Mutational analysis of a minibinder against a Haemophilus phage HP1 protein

The surface covered by the binder was largely helical, a patch of nonpolar side chains interspersed with polar and charged ones and bordered by loops. It belongs to the uncharacterized 11.3 kDa protein in the lys 3' region of Haemophilus phage HP1. All complexes were computed models, and all binding outcomes were predicted from them rather than measured.

The target sequence was: MEKTQAQSLLEKLTGNLKDSVTLNVAGVDFTFIRDNAAYDQMLNDIESNNKVTPIKDYLLAIVAREQKEALLEIIHVPTLAAQLAAKVNEVFVPEIQITVKN

The starting design, a 93-residue minibinder, was: DREWRRLRRRIKRLYERARRAYEELRRRGEERRGTRRFQLAKQYYEGLKNLLQMHDENRDRPRVRWFMLLVLDDILDDVEDVIRALEREVRRS

The predicted pose of the binder on its target:
């Protein structure tokens, strides 16, 4: 069966995307699972005076289930949540070239 | 790019302030004693060091840069408040 143009484009856009990332935090590995809906929910919840809580909620929603309690113990450090989210975004948020054609 | 460079300067200035507090408390033996204010100074010093590294690593990643610009200025306000408190405690002791 021949691939459609849409299937080929989807493979080009997602062919290098990982579904998980493992980050070492002070000697402990945490694995995060791609969840694009959770990412979108985090962005929708961010406000000019409320940024840390949506970030924490996102990370807790996508961390491997068996590691959630361990993450809860360390996620309170304000810079840590932002650091982890940025590292996760390096992997889960692709840099896709988009240009305007006339 | 102006905002991205300004963010780096802010992170770097806070990093240097946290570093000074961390090193002074360490010099006073507070690492060995395990004081709470030393642990706090260490956490902020190391966190800011990591933020500088992440800033450098993501210079060519517009979506990560956008996210960092979106969230860090409020987070760095809170970081600065903690560093000011640490600086006051170091001066008093």
């Amino acid at each position: 069966m021949e691939k459609t143009q849409a299937q080929s484009l989807l493979e080009k856009l997602t062919g290098n995307l990982k579904d998980s990332v493992t980050l070492n935090v002070a000697g402990v590995d945490f694995t995060f699972i791609r969840d694009n809906a959770a990412y979108d929910q985090m962005l929708n919840d961010i406000e000019s005076n409320n940024k840390v809580t949506p970030i924490k909620d996102y990370l807790l929603a996508i961390v491997a289930r068996e590691q959630k309690e361990a993450l809860l113990e360390i996620i309170h450090v304000p810079t840590l949540a932002a650091q982890l989210a940025a590292k996760v975004n390096e992997v889960f948020v692709p840099e896709i070239q988009i240009t305007v054609k006339n | 790019d102006r905002e991205w460079r300004r963010l780096r300067r802010r992170i770097k200035r806070l990093y240097e302030r946290a570093r000074r507090a961390y090193e002074e408390l360490r010099r006073r033996g507070e690492e060995r004693r395990g004081t709470r204010r030393f642990q706090l100074a260490k956490q902020y010093y190391e966190g800011l060091k990591n933020l500088l590294q992440m800033h450098d690593e993501n210079r060519d990643r517009p979506r990560v840069r956008w996210f960092m610009l979106l969230v860090l200025d409020d987070i760095l306000d809170d970081v600065e408040d903690v560093i000011r408190a640490l600086e006051r405690e170091v001066r008093r002791s």

The binder met the target through its second and third helices and the loop between them. Each trial mutated the best design so far, called the working design, and was compared with it.

Trial 1 made E57→Y in helix 2, where the glutamate formed a salt bridge with target K87 but lay near the like-charged target E90. Predicted affinity was lower. No reliable binding pose emerged, so the loss of the salt bridge was only a possible cause.

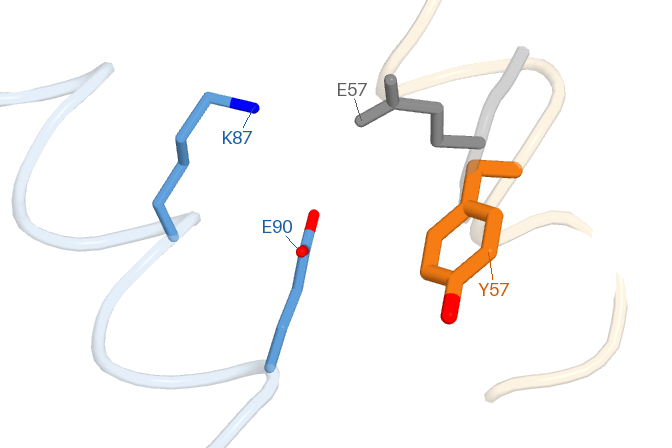
E57→Y beside target K87 and E90, with the old side chain in gray, the new one in orange and target residues in blue. Only one of the repeated predictions is pictured each time, with dashes for its possible hydrogen bonds; the description keeps to bonds found in a majority of the models.

Trial 2, P62→N + V64→H, altered the start of helix 3, where the proline grazed target E95 and the valine rested against target N89 and E90. The variant came out behind in the prediction and could not be placed with confidence. Either losing the rigid proline or enlarging the valine might have been responsible.

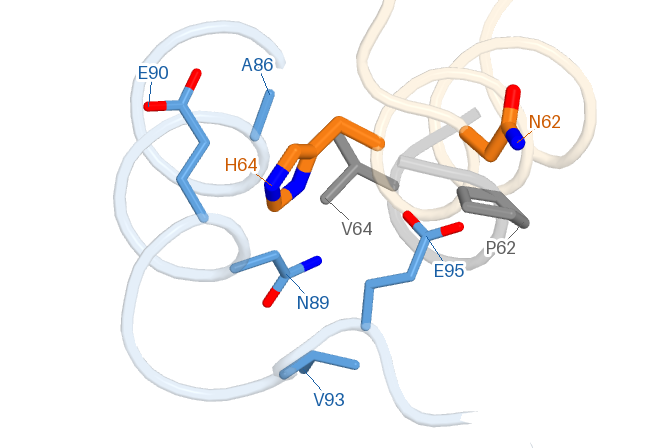
P62→N + V64→H with target A86, N89, E90, V93 and E95.

In trial 3, R59→K replaced a loop residue that had no lasting contact with the target. The prediction was essentially unchanged, and the mutation was not kept. The lysine preserved the charge and likewise stayed clear of the target.

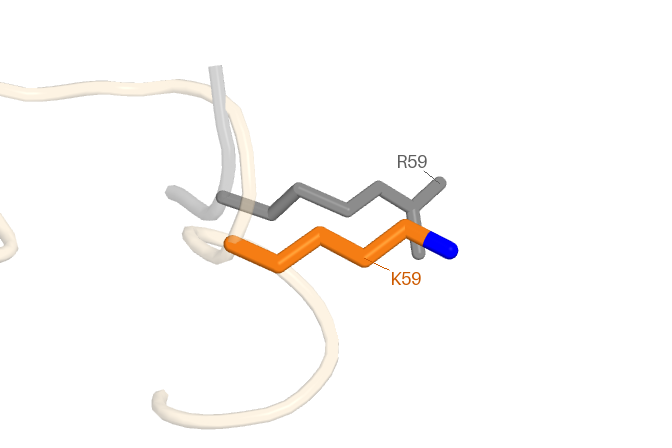
R59→K, with no target residue near enough to be drawn.

Trial 4 tested Q43→F + I75→S. The helix 2 glutamine had no steady partner, while the helix 3 isoleucine lay against target V52. Predicted affinity was lower, and the pose was uncertain. A small polar serine plausibly gave up a hydrophobic contact, although the phenylalanine could also have contributed.

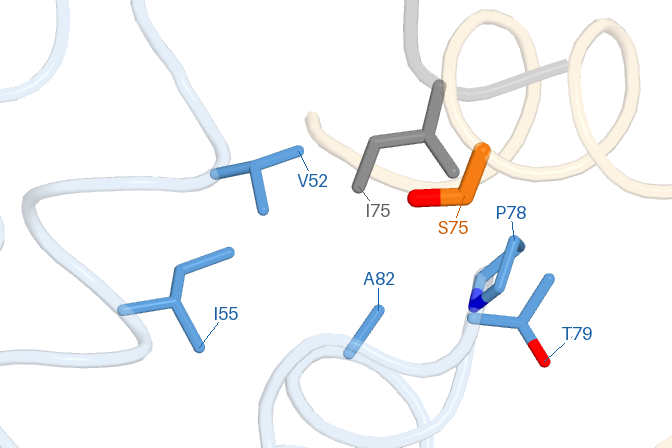
I75→S with target V52, I55, P78, T79 and A82.

Trial 5, N50→R + M54→Y, changed a helix 2 asparagine hydrogen-bonded to target Q83 and a methionine lying across target Q83, A86 and K87. The prediction stayed about level, and the starting design remained in place. The arginine made no steady contact, whereas the tyrosine touched Q83 and K87 and hydrogen-bonded to the Q83 backbone. Binder E57 lost its salt bridge, so gains and losses may have cancelled.

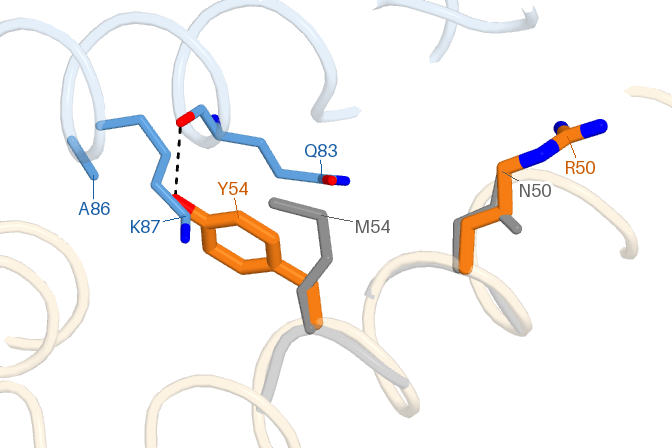
N50→R + M54→Y with target Q83, A86 and K87, the old binder superimposed on the new pose.

Trial 6 introduced Y44→H in helix 2, where the tyrosine leaned on target P78. Predicted affinity was far higher, and this became the working design. The histidine still met P78, now joined by binder Q43. Binder F67 also reached target A86, and binder D74 hydrogen-bonded to the backbone of target N49. The smaller ring may have let both helices settle more closely onto the target.

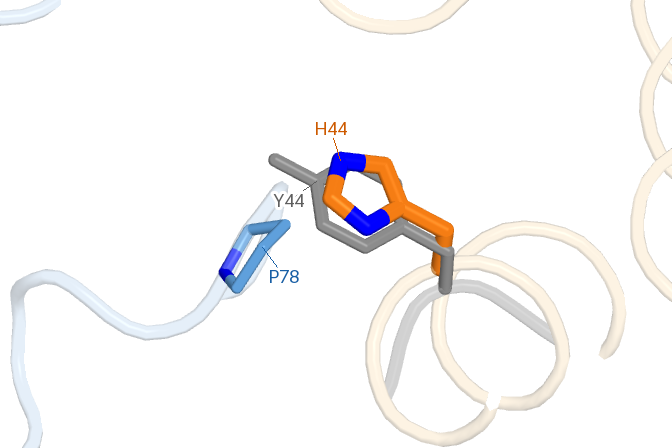
Y44→H beside target P78.

In trial 7, R61→S shortened a loop residue that rested on target E90. The variant came out behind in the prediction. The serine hydrogen-bonded to target E95, but binder M54 lost contact with target A86 and K87, and the salt bridge from binder E57 broke. The loop seemed to gain contacts at the expense of helix 2.

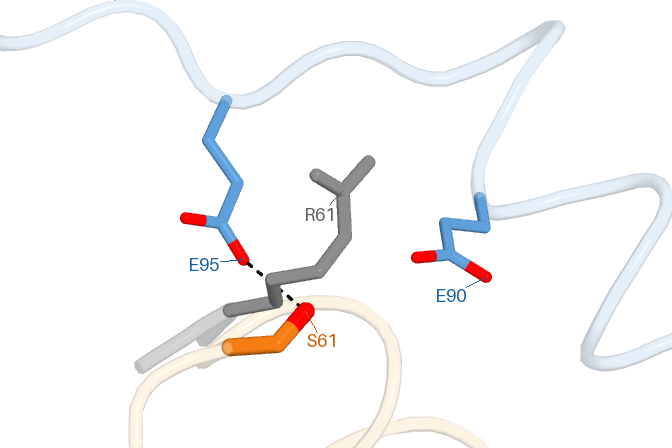
R61→S with target E90 and E95.

Trial 8, H44→W + V64→H, enlarged the histidine on target P78 and the valine on target N89 and E90. Predicted affinity was far lower, with no dependable pose. Crowding at either site was plausible, but the two effects could not be separated.

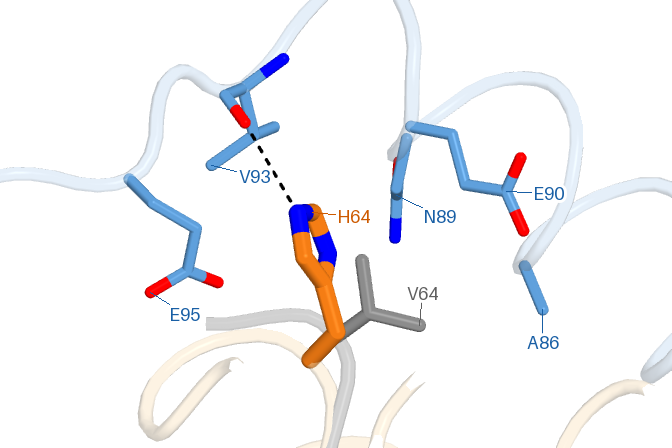
V64→H among target A86, N89, E90, V93 and E95.

Trial 9, H44→Y + L72→A, restored the tyrosine at target P78 and trimmed a helix 3 leucine that only brushed target A82. The variant fell far behind in the prediction, and its placement was unreliable. Trial 6 made the reversion the likelier cause, without excluding a cost from the alanine.

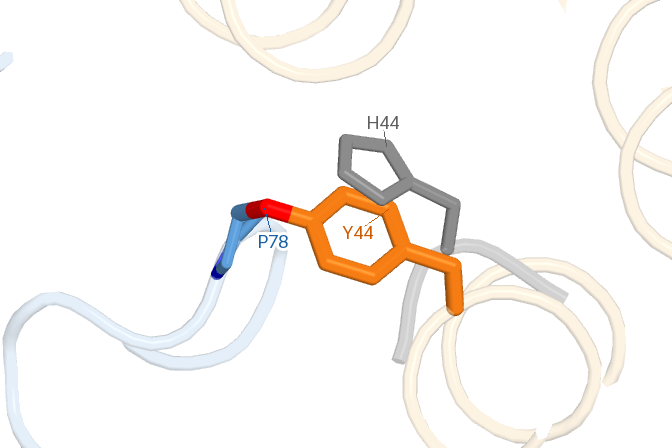
H44→Y beside target P78.

Trial 10 made M54→F where the methionine spanned target Q83, A86 and K87. Predicted affinity was slightly higher, and the mutation was carried forward. The ring lay against Q83 and K87, perhaps suiting their aliphatic stems. Binder N58 gained a hydrogen bond to K87, but binder N50 lost Q83 and binder E57 lost its salt bridge, which may have limited the benefit.

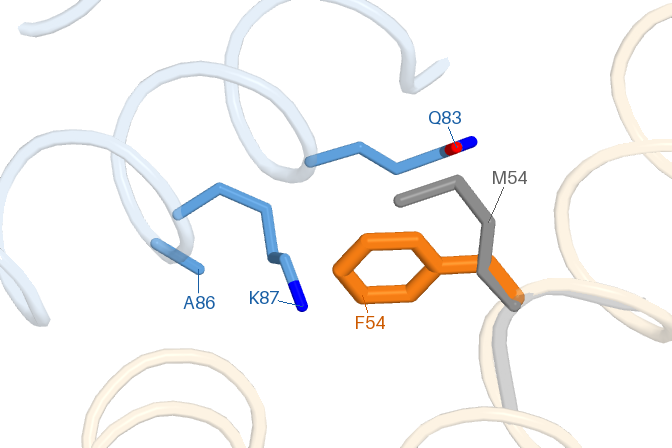
M54→F with target Q83, A86 and K87, the old binder superimposed on the new pose.

In trial 11, D74→P replaced a helix 3 aspartate that touched target K51 and formed a salt bridge with it. The prediction hardly moved, and the aspartate was retained. The proline kept the contact without the charge pair. The contacts did not explain why a residue that usually disrupts helices was tolerated.

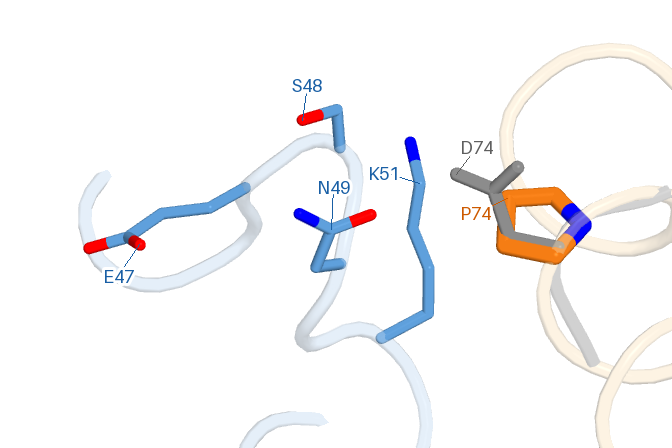
D74→P with target E47, S48, N49 and K51.

Trial 12 combined R61→S + R63→T. Binder R61 now formed a salt bridge with target E90 but sat near the like-charged target K87, while binder R63, in helix 3, lay on target E90 and V93. The pair came out ahead in the prediction and entered the working design. The serine hydrogen-bonded to E90, the threonine met target N89 and E90, and binder F54 reached target A86. Shorter, neutral side chains may have eased crowding and repulsion. Since R61→S alone had fared worse in trial 7, the gain probably depended on the threonine or on the F54 background.

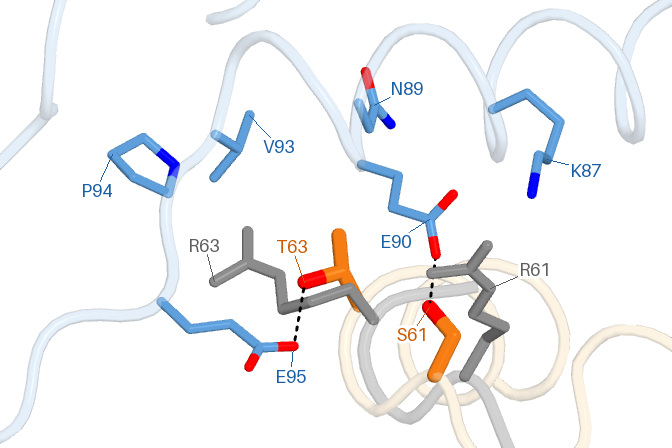
R61→S + R63→T with target K87, N89, E90, V93, P94 and E95.

Trial 13, D74→E, lengthened the acidic side chain paired with target K51. Predicted affinity was about the same, and the mutation was set aside. The glutamate kept the salt bridge and added hydrogen bonds to target S48 and the N49 backbone. Such bonds may do little more than replace those made with water.

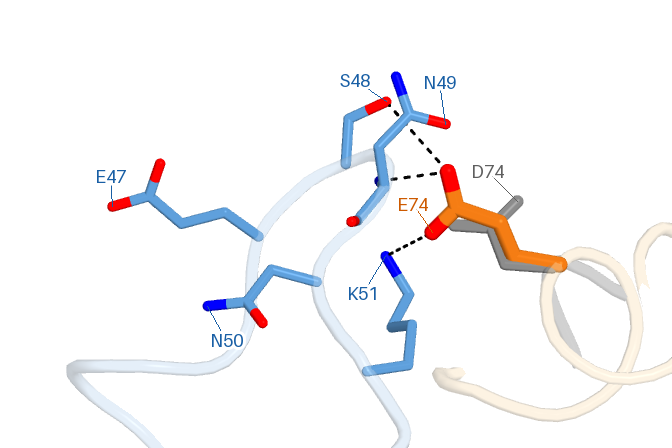
D74→E with target E47, S48, N49, N50 and K51.

Trial 14 tested Q39→K + V79→I, at a helix 2 glutamine without steady contacts and a helix 3 valine that skimmed target T79. The prediction showed no clear difference, so neither was kept. The lysine found no partner and the isoleucine only grazed target P78 and T79, consistent with modest changes at the periphery.

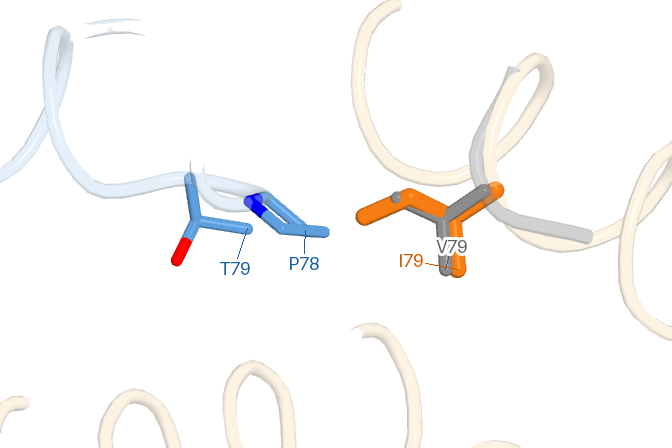
V79→I with target P78 and T79.

Trial 15, T63→K + D73→N, changed the threonine against target N89 and E90 and a helix 3 aspartate with no regular target contact. The variant drew level in the prediction and was not adopted. The lysine hydrogen-bonded to the backbone of target E90 and V93 and touched target E95, while the asparagine stayed free. Binder F54 lost target A86, possibly offsetting those gains.

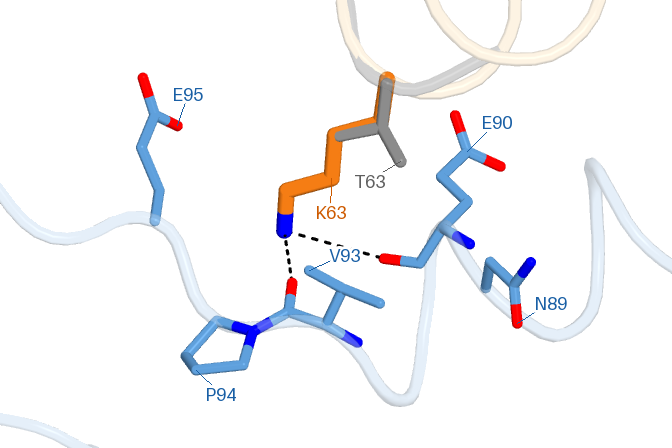
T63→K with target N89, E90, V93, P94 and E95.

In trial 16, V64→I + V79→F replaced one valine seated on target A86 and E90 and another just reaching target T79. Predicted affinity was far lower. The isoleucine added target K87 and the phenylalanine pressed on target P78 and T79, but binder H44, L51 and M68 lost target P78, Q83 and A82, respectively. Extra bulk at one or both sites probably wedged the helices away from their earlier fit.

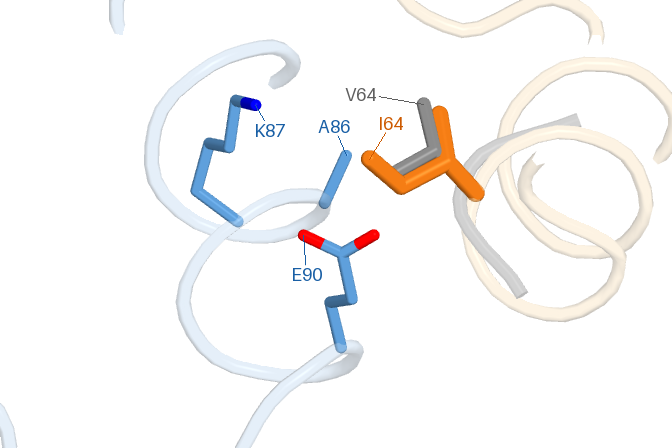
V64→I with target A86, K87 and E90.

Trial 17 made E46→I + N50→S in helix 2, where the glutamate had no steady partner and the asparagine now scarcely reached target Q83. Predicted affinity was higher, and both mutations were kept. The serine restored a hydrogen bond to Q83, and the backbone of binder G47 gained one to target T79. This suggested a closer approach, although the isoleucine, which made no steady contact, might have helped indirectly.

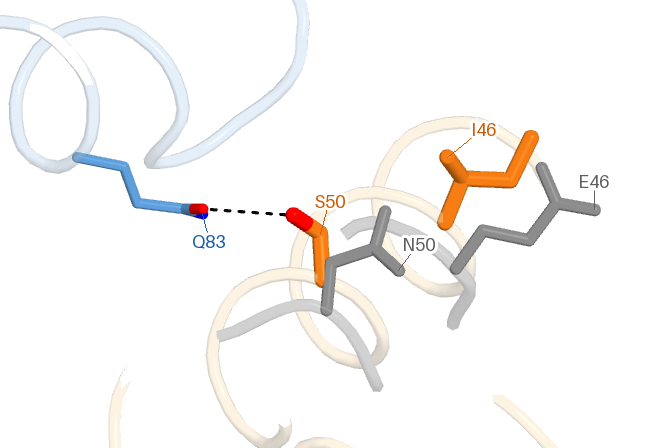
E46→I + N50→S with target Q83.

Trial 18, R10→N + L72→M, altered residues in helices 1 and 3, neither in sustained contact with the target. The prediction was about even, and the working design stood. The asparagine remained off the interface. The methionine reached target T79 while binder M68 lost target A82 and A86, apparently an equal exchange.

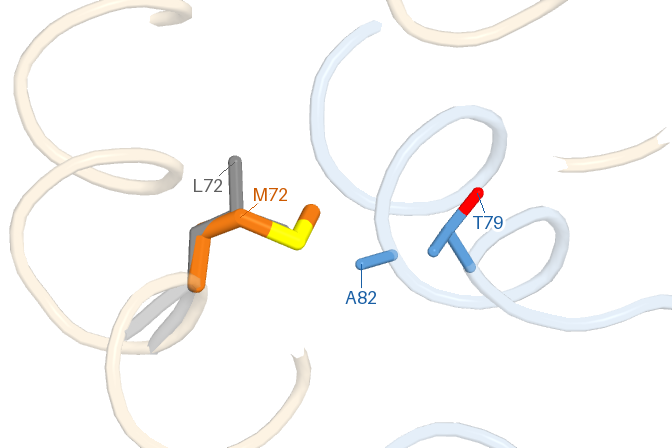
L72→M with target T79 and A82.

The best design was therefore that of trial 17, carrying Y44→H + E46→I + N50→S + M54→F + R61→S + R63→T. It came out far ahead of the starting design in the prediction, and its interface was modelled with confidence.

Its sequence was: DREWRRLRRRIKRLYERARRAYEELRRRGEERRGTRRFQLAKQHYIGLKSLLQFHDENRDSPTVRWFMLLVLDDILDDVEDVIRALEREVRRS

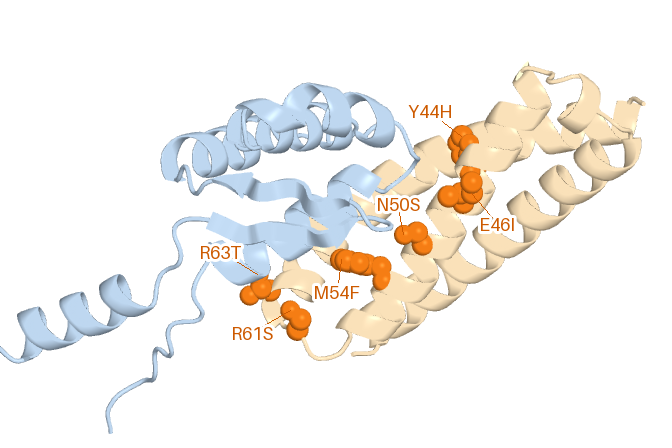
The final complex, with the target in pale blue, the binder in pale orange and side chains that differ from the start as orange spheres.

The predictions favored a close fit over added bulk. On binder helix 2, the clearest preference was for histidine over tyrosine at position 44, against target P78. Binder L51 covered target T79 and Q83, phenylalanine at 54 was slightly preferred to methionine along target Q83 to K87, and serine at 50, tested only with I46, offered Q83 a hydrogen bond. Near target E90, small neutral polar residues at binder positions 61 and 63 were favored as a pair, although lysine was tolerated at 63.

On helix 3, the favored design kept a nonpolar face: binder V64 on target A86 and E90, F67 on target M42, I55, A85 and A86, M68 on target A82 and A86, V71 on target K51 and I55, and I75 on target V52. Of these, F67, M68 and V71 were never mutated, so their importance was inferred from contacts alone. Adding or removing polar bonds at binder position 74 made little difference. The predictions argued against tyrosine at binder position 57 and, on the evidence of paired mutations only, against tryptophan at 44, residues larger than valine at 64, serine at 75 and phenylalanine at 79.